# Nanobody variants against a CENP-V/GFA domain-containing protein

Target, a CENP-V/GFA domain-containing protein: MTTETYKGSCHCGAVRFEVRTALTPAGRCNCSLCRRKGALMTPMIDVADVKIVSGEESLTLYQFNTRTAKHYFCKHCGIYPFHQTRKAPNLWRANIGCLDGVDPYALEAGVADGASLSVLEDA

Starting nanobody, numbered sequentially along its chain: EVQLLESGGGEVQPGGSLRLSCAASGFTFSTYYMSWYRQAPGKQREWVSVIDNSGTTTYAESVKGRFTISRDNAKNTLYLQMSSLRAEDTAVYYCVRLPYFIPGSTESSNNYWGQGTLVTVKP

Folding the sequences together gives this model.
């Protein structure tokens, strides 16, 4: 498991960020929100290893129900670069498809069981 | 400029208590989630606790029931009351402002770390 620093962005380039993370185990959550976004996500990252380089003002926040998890999107192109997890406020995940130089199709993907945590409204 | 200044660390016997303080300035303190992290010698940083902007608290399992995080928004101060201290609690403790991206905000909200305060629990 190799931890590297990756540059990332949304599709339109308005949001640029850096993450220090391993790429494996990569995964998709089967919760109701994550099913719809379809993103392949990194392992959990401590927020200390996440940095917004530019375009913080272009992020929009989605929360529902308990407002525990924070789901971020680029408000211009709709791409989902990262989120704060429900597990803890310091634990985040980044969208591997947003990382420069990474082919998400070359990675073995697991499924994180979010359906048992999904209480319908906030996954 | 954001500043986080921790104080209250020191040496204590097992079972003892300490209260850490973190004076914050340079940002709108009341809008951010604030947290404590710690790093023992030779170990990775470890999340300890977080308090959100409404005052709701969450703790790492290793400190539940022994540590209490609190905040005083009028004084821009974060606290950590530590009791029943154990040798494994020996670490540098950091006050941390967690990222919080509010639509329309002009403040940079990347994480920001204090310099840390050392807590030593003697064997």
């Amino acid at each position: 498991m190799t931890t590297e620093t990756y540059k990332g962005s949304c599709h339109c380039g308005a949001v640029r960020f850096e993450v220090r993370t391993a790429l494996t185990p990569a995964g998709r959550c089967n919760c109701s929100l994550c099913r719809r976004k379809g993103a392949l996500m990194t392992p959990m990252i401590d927020v200390a290893d996440v940095k917004i380089v530019s375009g913080e003002e272009s992020l929009t926040l989605y929360q529902f129900n308990t407002r525990t998890a924070k789901h971020y999107f680029c408000k211009h192109c709709g791409i989902y670069p990262f989120h704060q997890t429900r597990k803890a406020p310091n634990l985040w995940r980044a969208n591997i498809g947003c990382l420069d130089g990474v082919d998400p199709y070359a990675l073995e993907a697991g499924v994180a069981d979010g359906a048992s945590l999904s209480v319908l409204e906030d996954a | 400029e954001v500043q986080l200044l921790e104080s209250g660390g020191g040496e204590v016997q097992p079972g003892g208590s300490l209260r850490l303080s973190c004076a914050a300035s340079g940002f709108t303190f009341s809008t951010y989630y604030m947290s404590w992290y710690r790093q023992a010698p030779g170990k990775q940083r470890e999340w300890v606790s977080v308090i959100d902007n409404s005052g709701t608290t969450t703790y790492a399992e290793s400190v539940k029931g022994r540590f209490t995080i609190s905040r005083d928004n009028a004084k821009n101060t974060l606290y950590l009351q530590m009791s029943s201290l154990r040798a494994e609690d020996t670490a540098v403790y950091y006050c941390v402002r967690l990222p919080y991206f509010i639509p329309g905000s002009t403040e940079s909200s990347n994480n920001y770390w204090g310099q840390g305060t050392l807590v030593t629990v003697k064997p």

All structures and outcomes here are computed predictions, not measurements, and real binding may differ.

## CDR3 and the hydrophobic patch

What is the effect of changing the binder's Asn110 to Glu? This CDR3 residue lies against target Lys51 and Ile52 and hydrogen-bonds to the Ile52 backbone.

Predicted binding suffers. The variant cannot be placed reliably, so its contacts are unknown, but Glu lacks the amide donor that Asn probably offers the target's backbone.

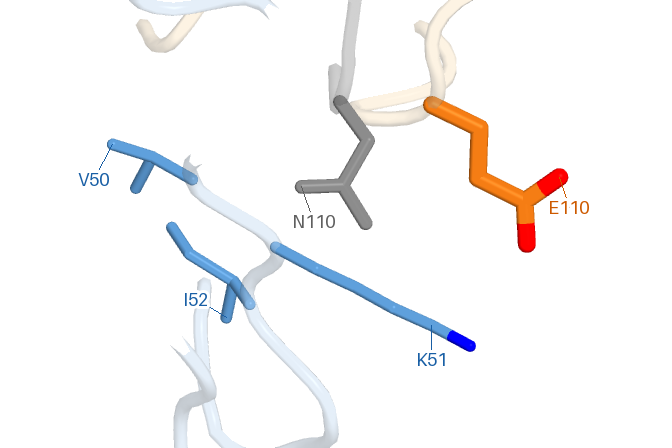
Binder Asn110 to Glu, with the old side chain gray, the new one orange, and target Val50, Lys51 and Ile52 blue. Only one of the repeated predictions is pictured each time, with dashes for its possible hydrogen bonds; the text counts only contacts that most of the models share.

How does Phe101 to Ile compare with the starting design? In CDR3, Phe101 touches target Ile52, Glu56, Leu59, Tyr72, Phe82 and Trp92, a mostly hydrophobic patch.

The variant is predicted to outperform it and becomes the parent for further changes. Ile keeps Ile52, Leu59, Tyr72 and Trp92, while binder Leu98 and Tyr100 lose touch with target Pro89 and Lys70, respectively. Fit may matter more here than reach.

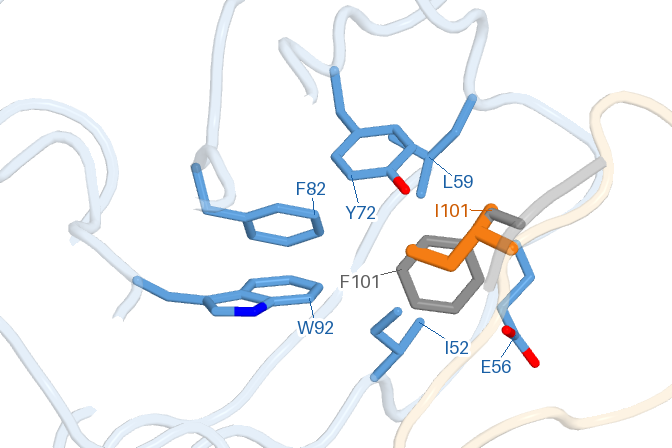
Binder Phe101 to Ile among target Ile52, Leu59, Tyr72, Phe82 and Trp92.

Would Pro99 to Ala with Ser109 to Thr give a better binder? Both are in CDR3: Pro99 rests on target Val47 and Trp92, and Ser109 hydrogen-bonds to target Glu56 through backbone and side chain.

No, the prediction is a far worse binder, with no dependable bound structure. Ala may loosen the loop, or branched Thr may crowd it, but their effects cannot be separated.

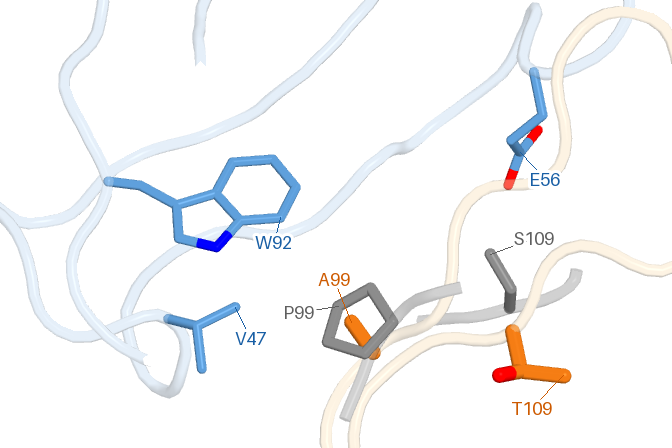
Binder Pro99 to Ala and Ser109 to Thr, with target Val47, Glu56 and Trp92.

What is Ile101 to Leu likely to do? The parent's Ile sits against target Ile52, Leu59, Tyr72 and Trp92.

It is expected to diminish binding, and the variant's placement is uncertain. The two side chains match in size but branch at different carbons, which suggests that this patch is sensitive to shape.

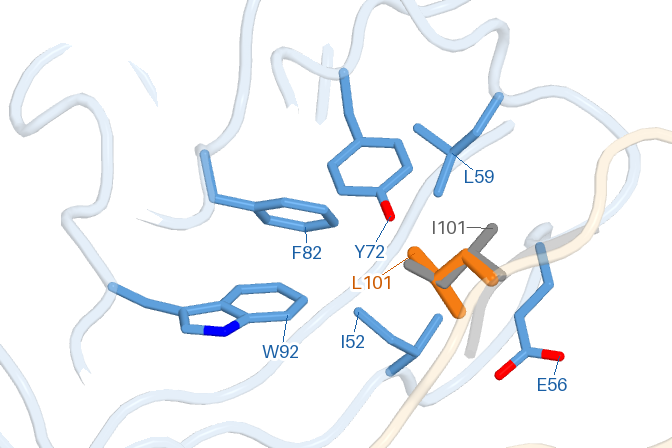
Binder Ile101 to Leu beside target Ile52, Leu59, Tyr72 and Trp92.

Is binding lower or higher after Pro99 to Leu? The proline contacts target Val47 and Trp92.

Predicted binding is higher, and this variant becomes the parent. Leu keeps both contacts and adds target Val50 and Ile52, while binder Ile101 reaches target Phe82. The longer side chain probably buries nonpolar surface that Pro leaves uncovered.

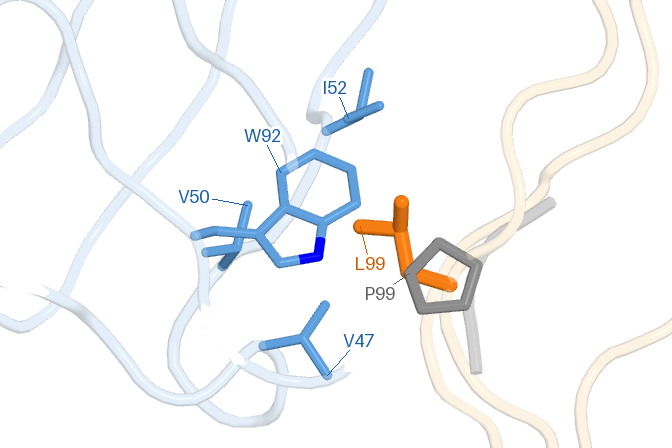
Binder Pro99 to Leu with target Val47, Val50, Ile52 and Trp92.

## The charged surface at target Glu56, Glu57 and Lys70

Does binding go down after Ser109 to Tyr? The serine's backbone and side chain both hydrogen-bond to target Glu56.

No, computed binding stays about level, so the parent is kept. Tyr leans against Glu56 without those bonds. Either packing makes up for them or they contribute little.

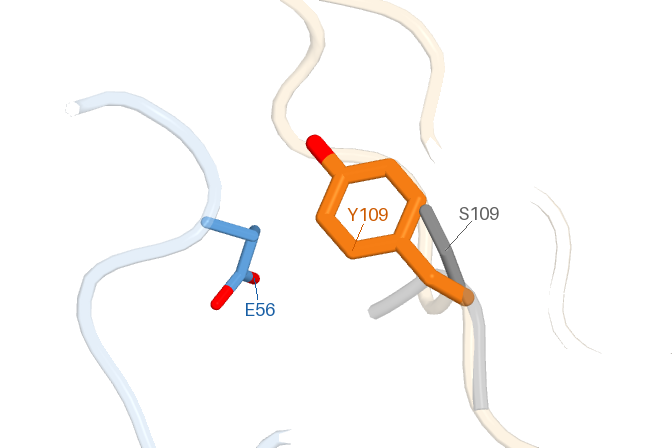
Binder Ser109 to Tyr beside target Glu56.

What effect does Thr106 to Val have? This CDR3 threonine only grazes target Glu57.

Predicted binding is essentially unaltered, and Thr stays. Val makes the same glancing contact, so the hydroxyl it replaces probably does little at the interface.

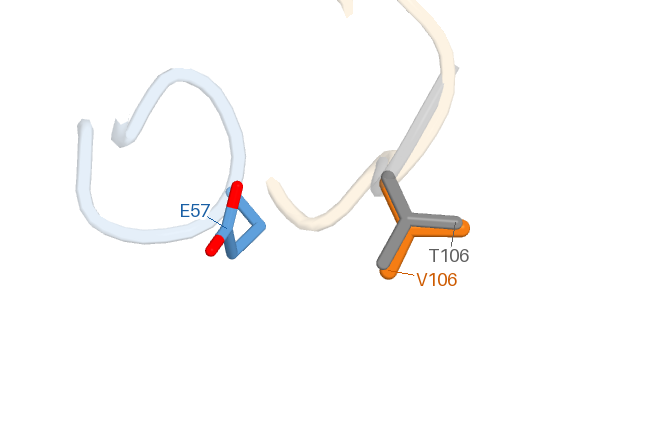
Binder Thr106 to Val near target Glu57.

How does Tyr33 to Asp with Ser54 to Arg compare with the parent? Tyr33, in CDR1, hydrogen-bonds to target Lys70 and touches Pro89, while Ser54, in CDR2, has no lasting contact.

The pair outperforms the parent in the prediction and is carried forward. Asp still touches Pro89, Arg finds no stable partner, and binder Leu98 gains target Pro89 and Asn90. A negative charge near Lys70 may help, though neither change is tested alone.

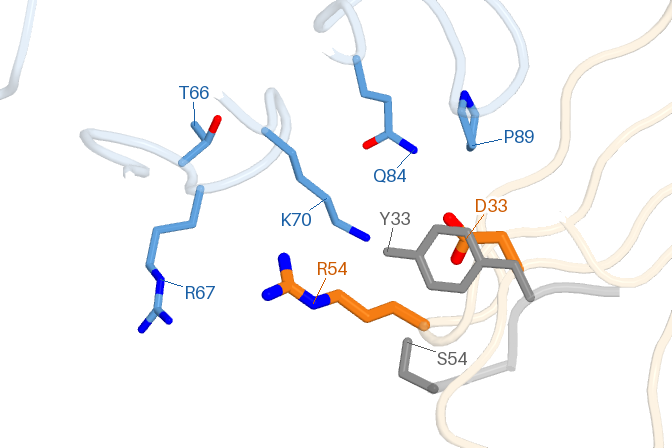
Binder Tyr33 to Asp and Ser54 to Arg, with target Thr66, Arg67, Lys70, Gln84 and Pro89.

Would Arg54 to Gly with Ser109 to Gly give a better binder? Arg54 has no regular partner on the target, and Ser109 hydrogen-bonds to target Glu56.

Yes, a better binder is predicted, and it becomes the parent. Gly54 remains unengaged, while Gly109 bonds to Glu56 through its backbone. Binder Ser108 gains a hydrogen bond to Glu56, and binder Ile101 now touches Glu56 and makes a backbone hydrogen bond to target Tyr72. Some packing is lost: binder Leu99 on target Ile52, Ile101 on Phe82, and Asn110 on Lys51. Glycine may let CDR3 settle differently, but the credit belongs to the pair.

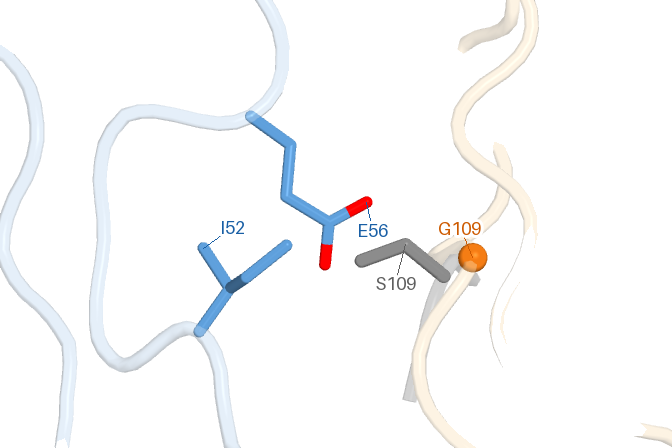
Binder Ser109 to Gly with target Ile52 and Glu56.

What is Tyr100 to Trp likely to do? This CDR3 tyrosine lies against target Lys70.

Little change in binding is expected, and Tyr stays. Trp also rests on Lys70, and binder Pro103 picks up target Leu61. Either ring seems able to cover the lysine's hydrocarbon stem.

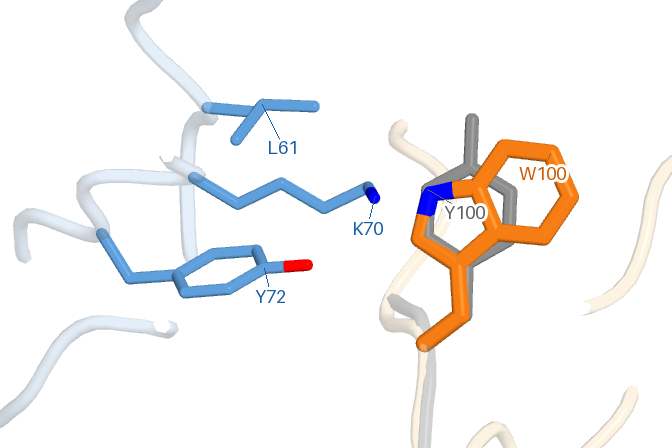
Binder Tyr100 to Trp with target Leu61, Lys70 and Tyr72.

## The CDR3 core and its polar neighbours

Is binding lower or higher after Asp52 to Gly with Leu99 to Thr? Binder Asp52, in CDR2, just brushes target Pro89, while Leu99 covers target Val47, Val50 and Trp92.

Predicted binding is far lower. Gly makes no consistent contact, and Thr retains only Trp92. Uncovering the valines is a plausible cause, although the CDR2 change may contribute.

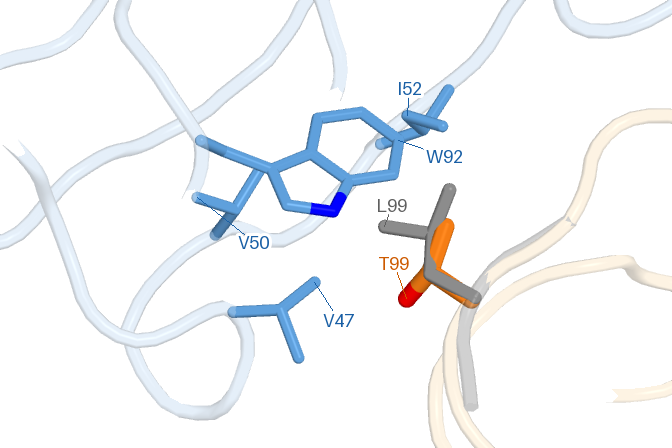
Binder Leu99 to Thr with target Val47, Val50, Ile52 and Trp92.

Does binding go down after Ile101 to Pro with Gly109 to Ser? Ile101 touches target Ile52, Glu56, Leu59 and Tyr72. Its backbone hydrogen-bonds to Tyr72, and that of Gly109 to Glu56.

Yes, modelled binding goes down. Pro keeps those contacts except Glu56, and Ser adds a bond to Glu56, but binder Ser108 and Asn110 lose theirs. Binder Leu99 gains target Ile52, and binder Pro103 gains target Leu61. The disturbance around Glu56 may outweigh this extra packing, and either change could be responsible.

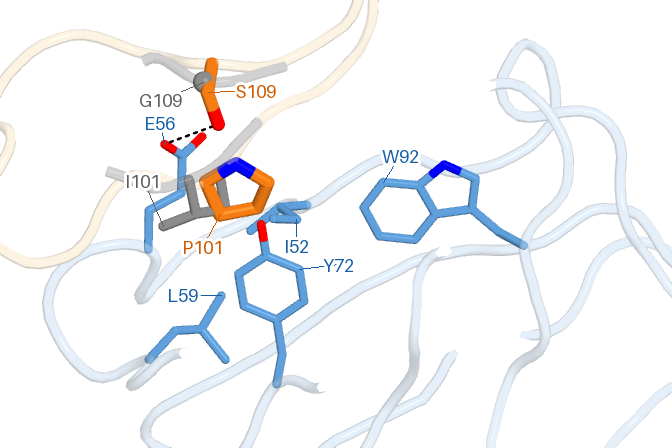
Binder Ile101 to Pro and Gly109 to Ser, with target Ile52, Glu56, Leu59 and Tyr72.

What is the effect of Ser108 to Gly? This CDR3 serine hydrogen-bonds to target Glu56.

Binding is predicted to suffer. Gly hardly reaches Glu56, and binder Asn110 also loses its bond there while gaining contact with target Lys51. The serine hydroxyl probably helps organise the neighbouring hydrogen bonds.

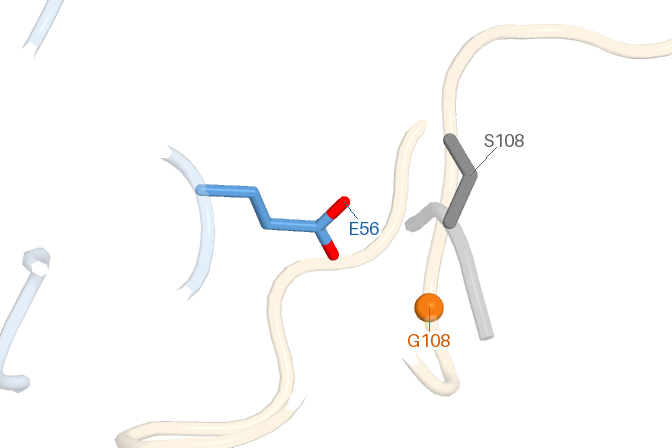
Binder Ser108 to Gly beside target Glu56.

How does Leu98 to Phe with Leu99 to Asp compare with the parent? In CDR3, Leu98 touches target Val47, Pro89 and Asn90, and Leu99 touches target Val47, Val50 and Trp92.

Its predicted affinity falls far short, and no trustworthy complex emerges. Burying a charged Asp in a nonpolar patch is probably costly, and the bulkier Phe may also fit poorly.

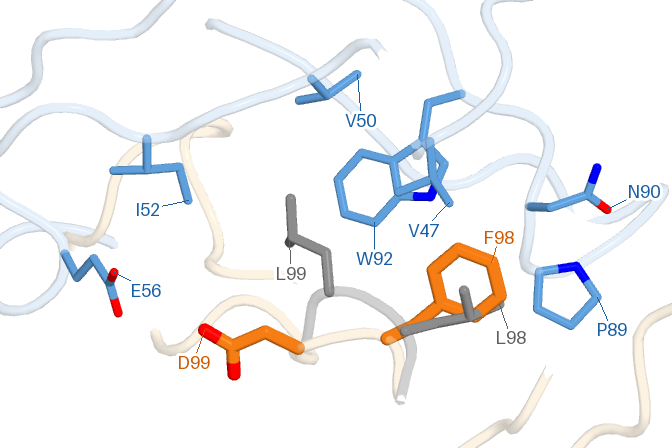
Binder Leu98 to Phe and Leu99 to Asp, overlaid on the parent's pose, with target Val47, Val50, Pro89, Asn90 and Trp92.

Would Asn110 to Met give a better binder? Asn touches target Ile52 and hydrogen-bonds to both its backbone and target Glu56.

No, a far worse one is predicted. Met still touches Ile52 but makes neither bond. Together with the Glu variant, this suggests that the site needs a short amide able to donate hydrogen bonds.

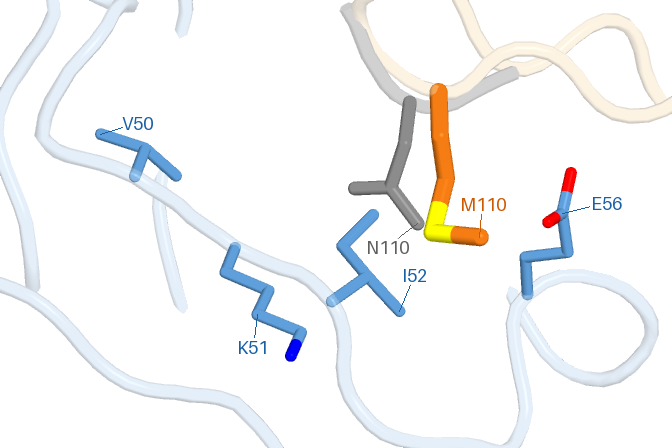
Binder Asn110 to Met with target Val50, Lys51, Ile52 and Glu56.

What is Tyr100 to Gln likely to do? The tyrosine rests on target Lys70.

It is expected to weaken binding. Gln only skims target Glu56 and Lys70. Binder Leu99 gains target Ile52, but the hydrogen bonds from binder Ile101 to target Tyr72 and from binder Asn110 to Glu56 disappear. Since Trp is tolerated, an aromatic ring may brace this loop.

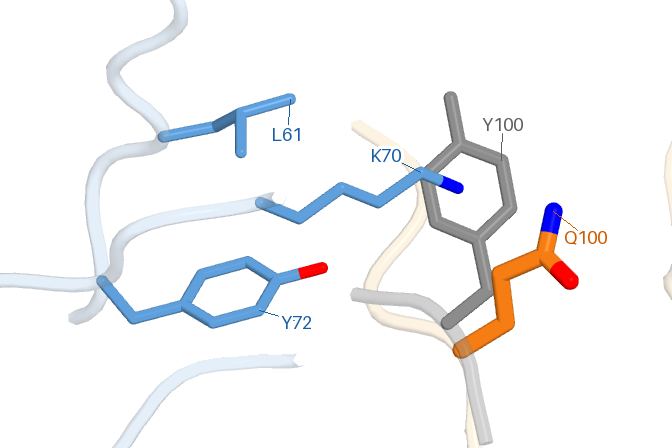
Binder Tyr100 to Gln with target Leu61, Lys70 and Tyr72.

Is binding lower or higher after Leu99 to Val with Ile101 to Asn? Leu99 covers target Val47, Val50 and Trp92, while Ile101 covers target Ile52, Glu56, Leu59 and Tyr72.

Computed binding is much lower, and the binder's position is unresolved. Shortening one side chain and making the other polar probably weakens the hydrophobic core, though the share of each is unknown.

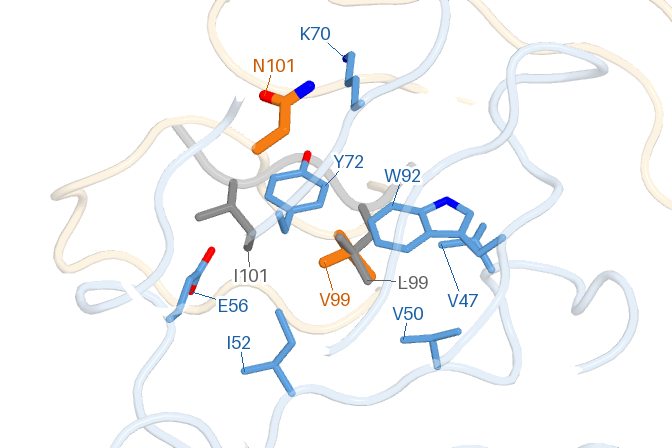
Binder Leu99 to Val and Ile101 to Asn, with target Val47, Val50, Ile52, Tyr72 and Trp92.

Does binding go down after Asp33 to Ile? In this parent, the CDR1 aspartate forms a salt bridge with target Lys70 and touches Pro89.

Yes, predicted binding drops. Ile keeps Pro89 but cannot pair with the lysine, which probably explains part of the loss. Binder Leu98 also loses Pro89, and binder Asn110 its bond to target Glu56. New contacts, from binder Ile101 to target Phe82 and from binder Asn111 to the target's Val50 backbone, do not appear to compensate.

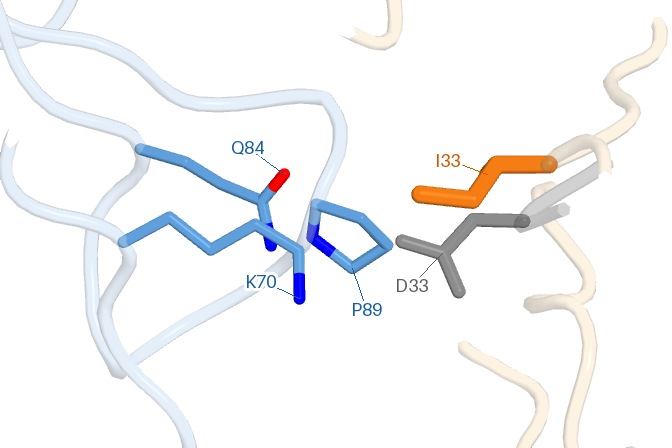
Binder Asp33 to Ile with target Lys70, Gln84 and Pro89.

## The whole interface

The best design of the series differs from the start by Tyr33 to Asp, Ser54 to Gly, Pro99 to Leu, Phe101 to Ile and Ser109 to Gly. It is predicted to bind far better, and its interface is modelled with confidence.

Its sequence is: EVQLLESGGGEVQPGGSLRLSCAASGFTFSTYDMSWYRQAPGKQREWVSVIDNGGTTTYAESVKGRFTISRDNAKNTLYLQMSSLRAEDTAVYYCVRLLYIIPGSTESGNNYWGQGTLVTVKP

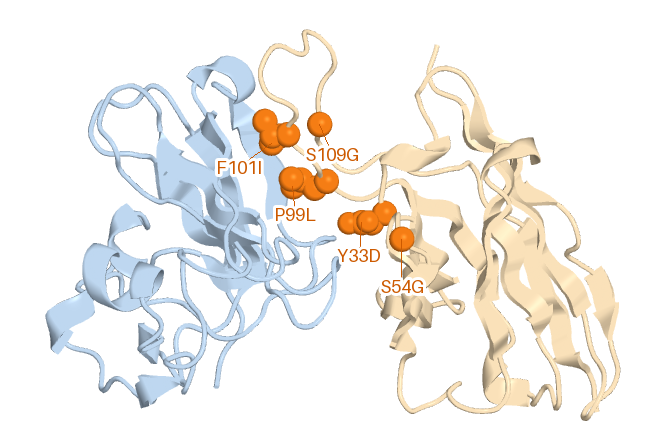
The whole complex, with the target pale blue, the binder pale orange, and side chains that differ from the start as orange spheres.

The predictions favor aliphatic side chains of particular shapes on the target's hydrophobic patch: binder Leu99 against target Val47, Val50 and Trp92, and binder Ile101 against target Ile52, Leu59 and Tyr72. Binder Leu98 extends this surface to target Pro89 and Asn90. Binder Tyr37, Trp47, Val50, Asn111 and Trp113 also make contacts, but no variant tests them.

Around that core, they favor an acidic residue at binder position 33 and an aromatic ring at 100, both facing target Lys70. Binder Ser108 and Asn110 supply small hydrogen-bond donors for target Glu56, with Asn110 also holding the target's Ile52 backbone. Glycines at binder positions 54 and 109 are favored as a pair, while Val at 106, or Tyr in place of Ser at 109, makes little difference.

The predictions argue against Leu or Phe at binder position 101, Glu or Met at 110, Gly at 108, Gln at 100 and Ile at 33. Small or polar residues at 99 also look risky: every variant that introduces one is predicted to bind far worse, although each carries a second change.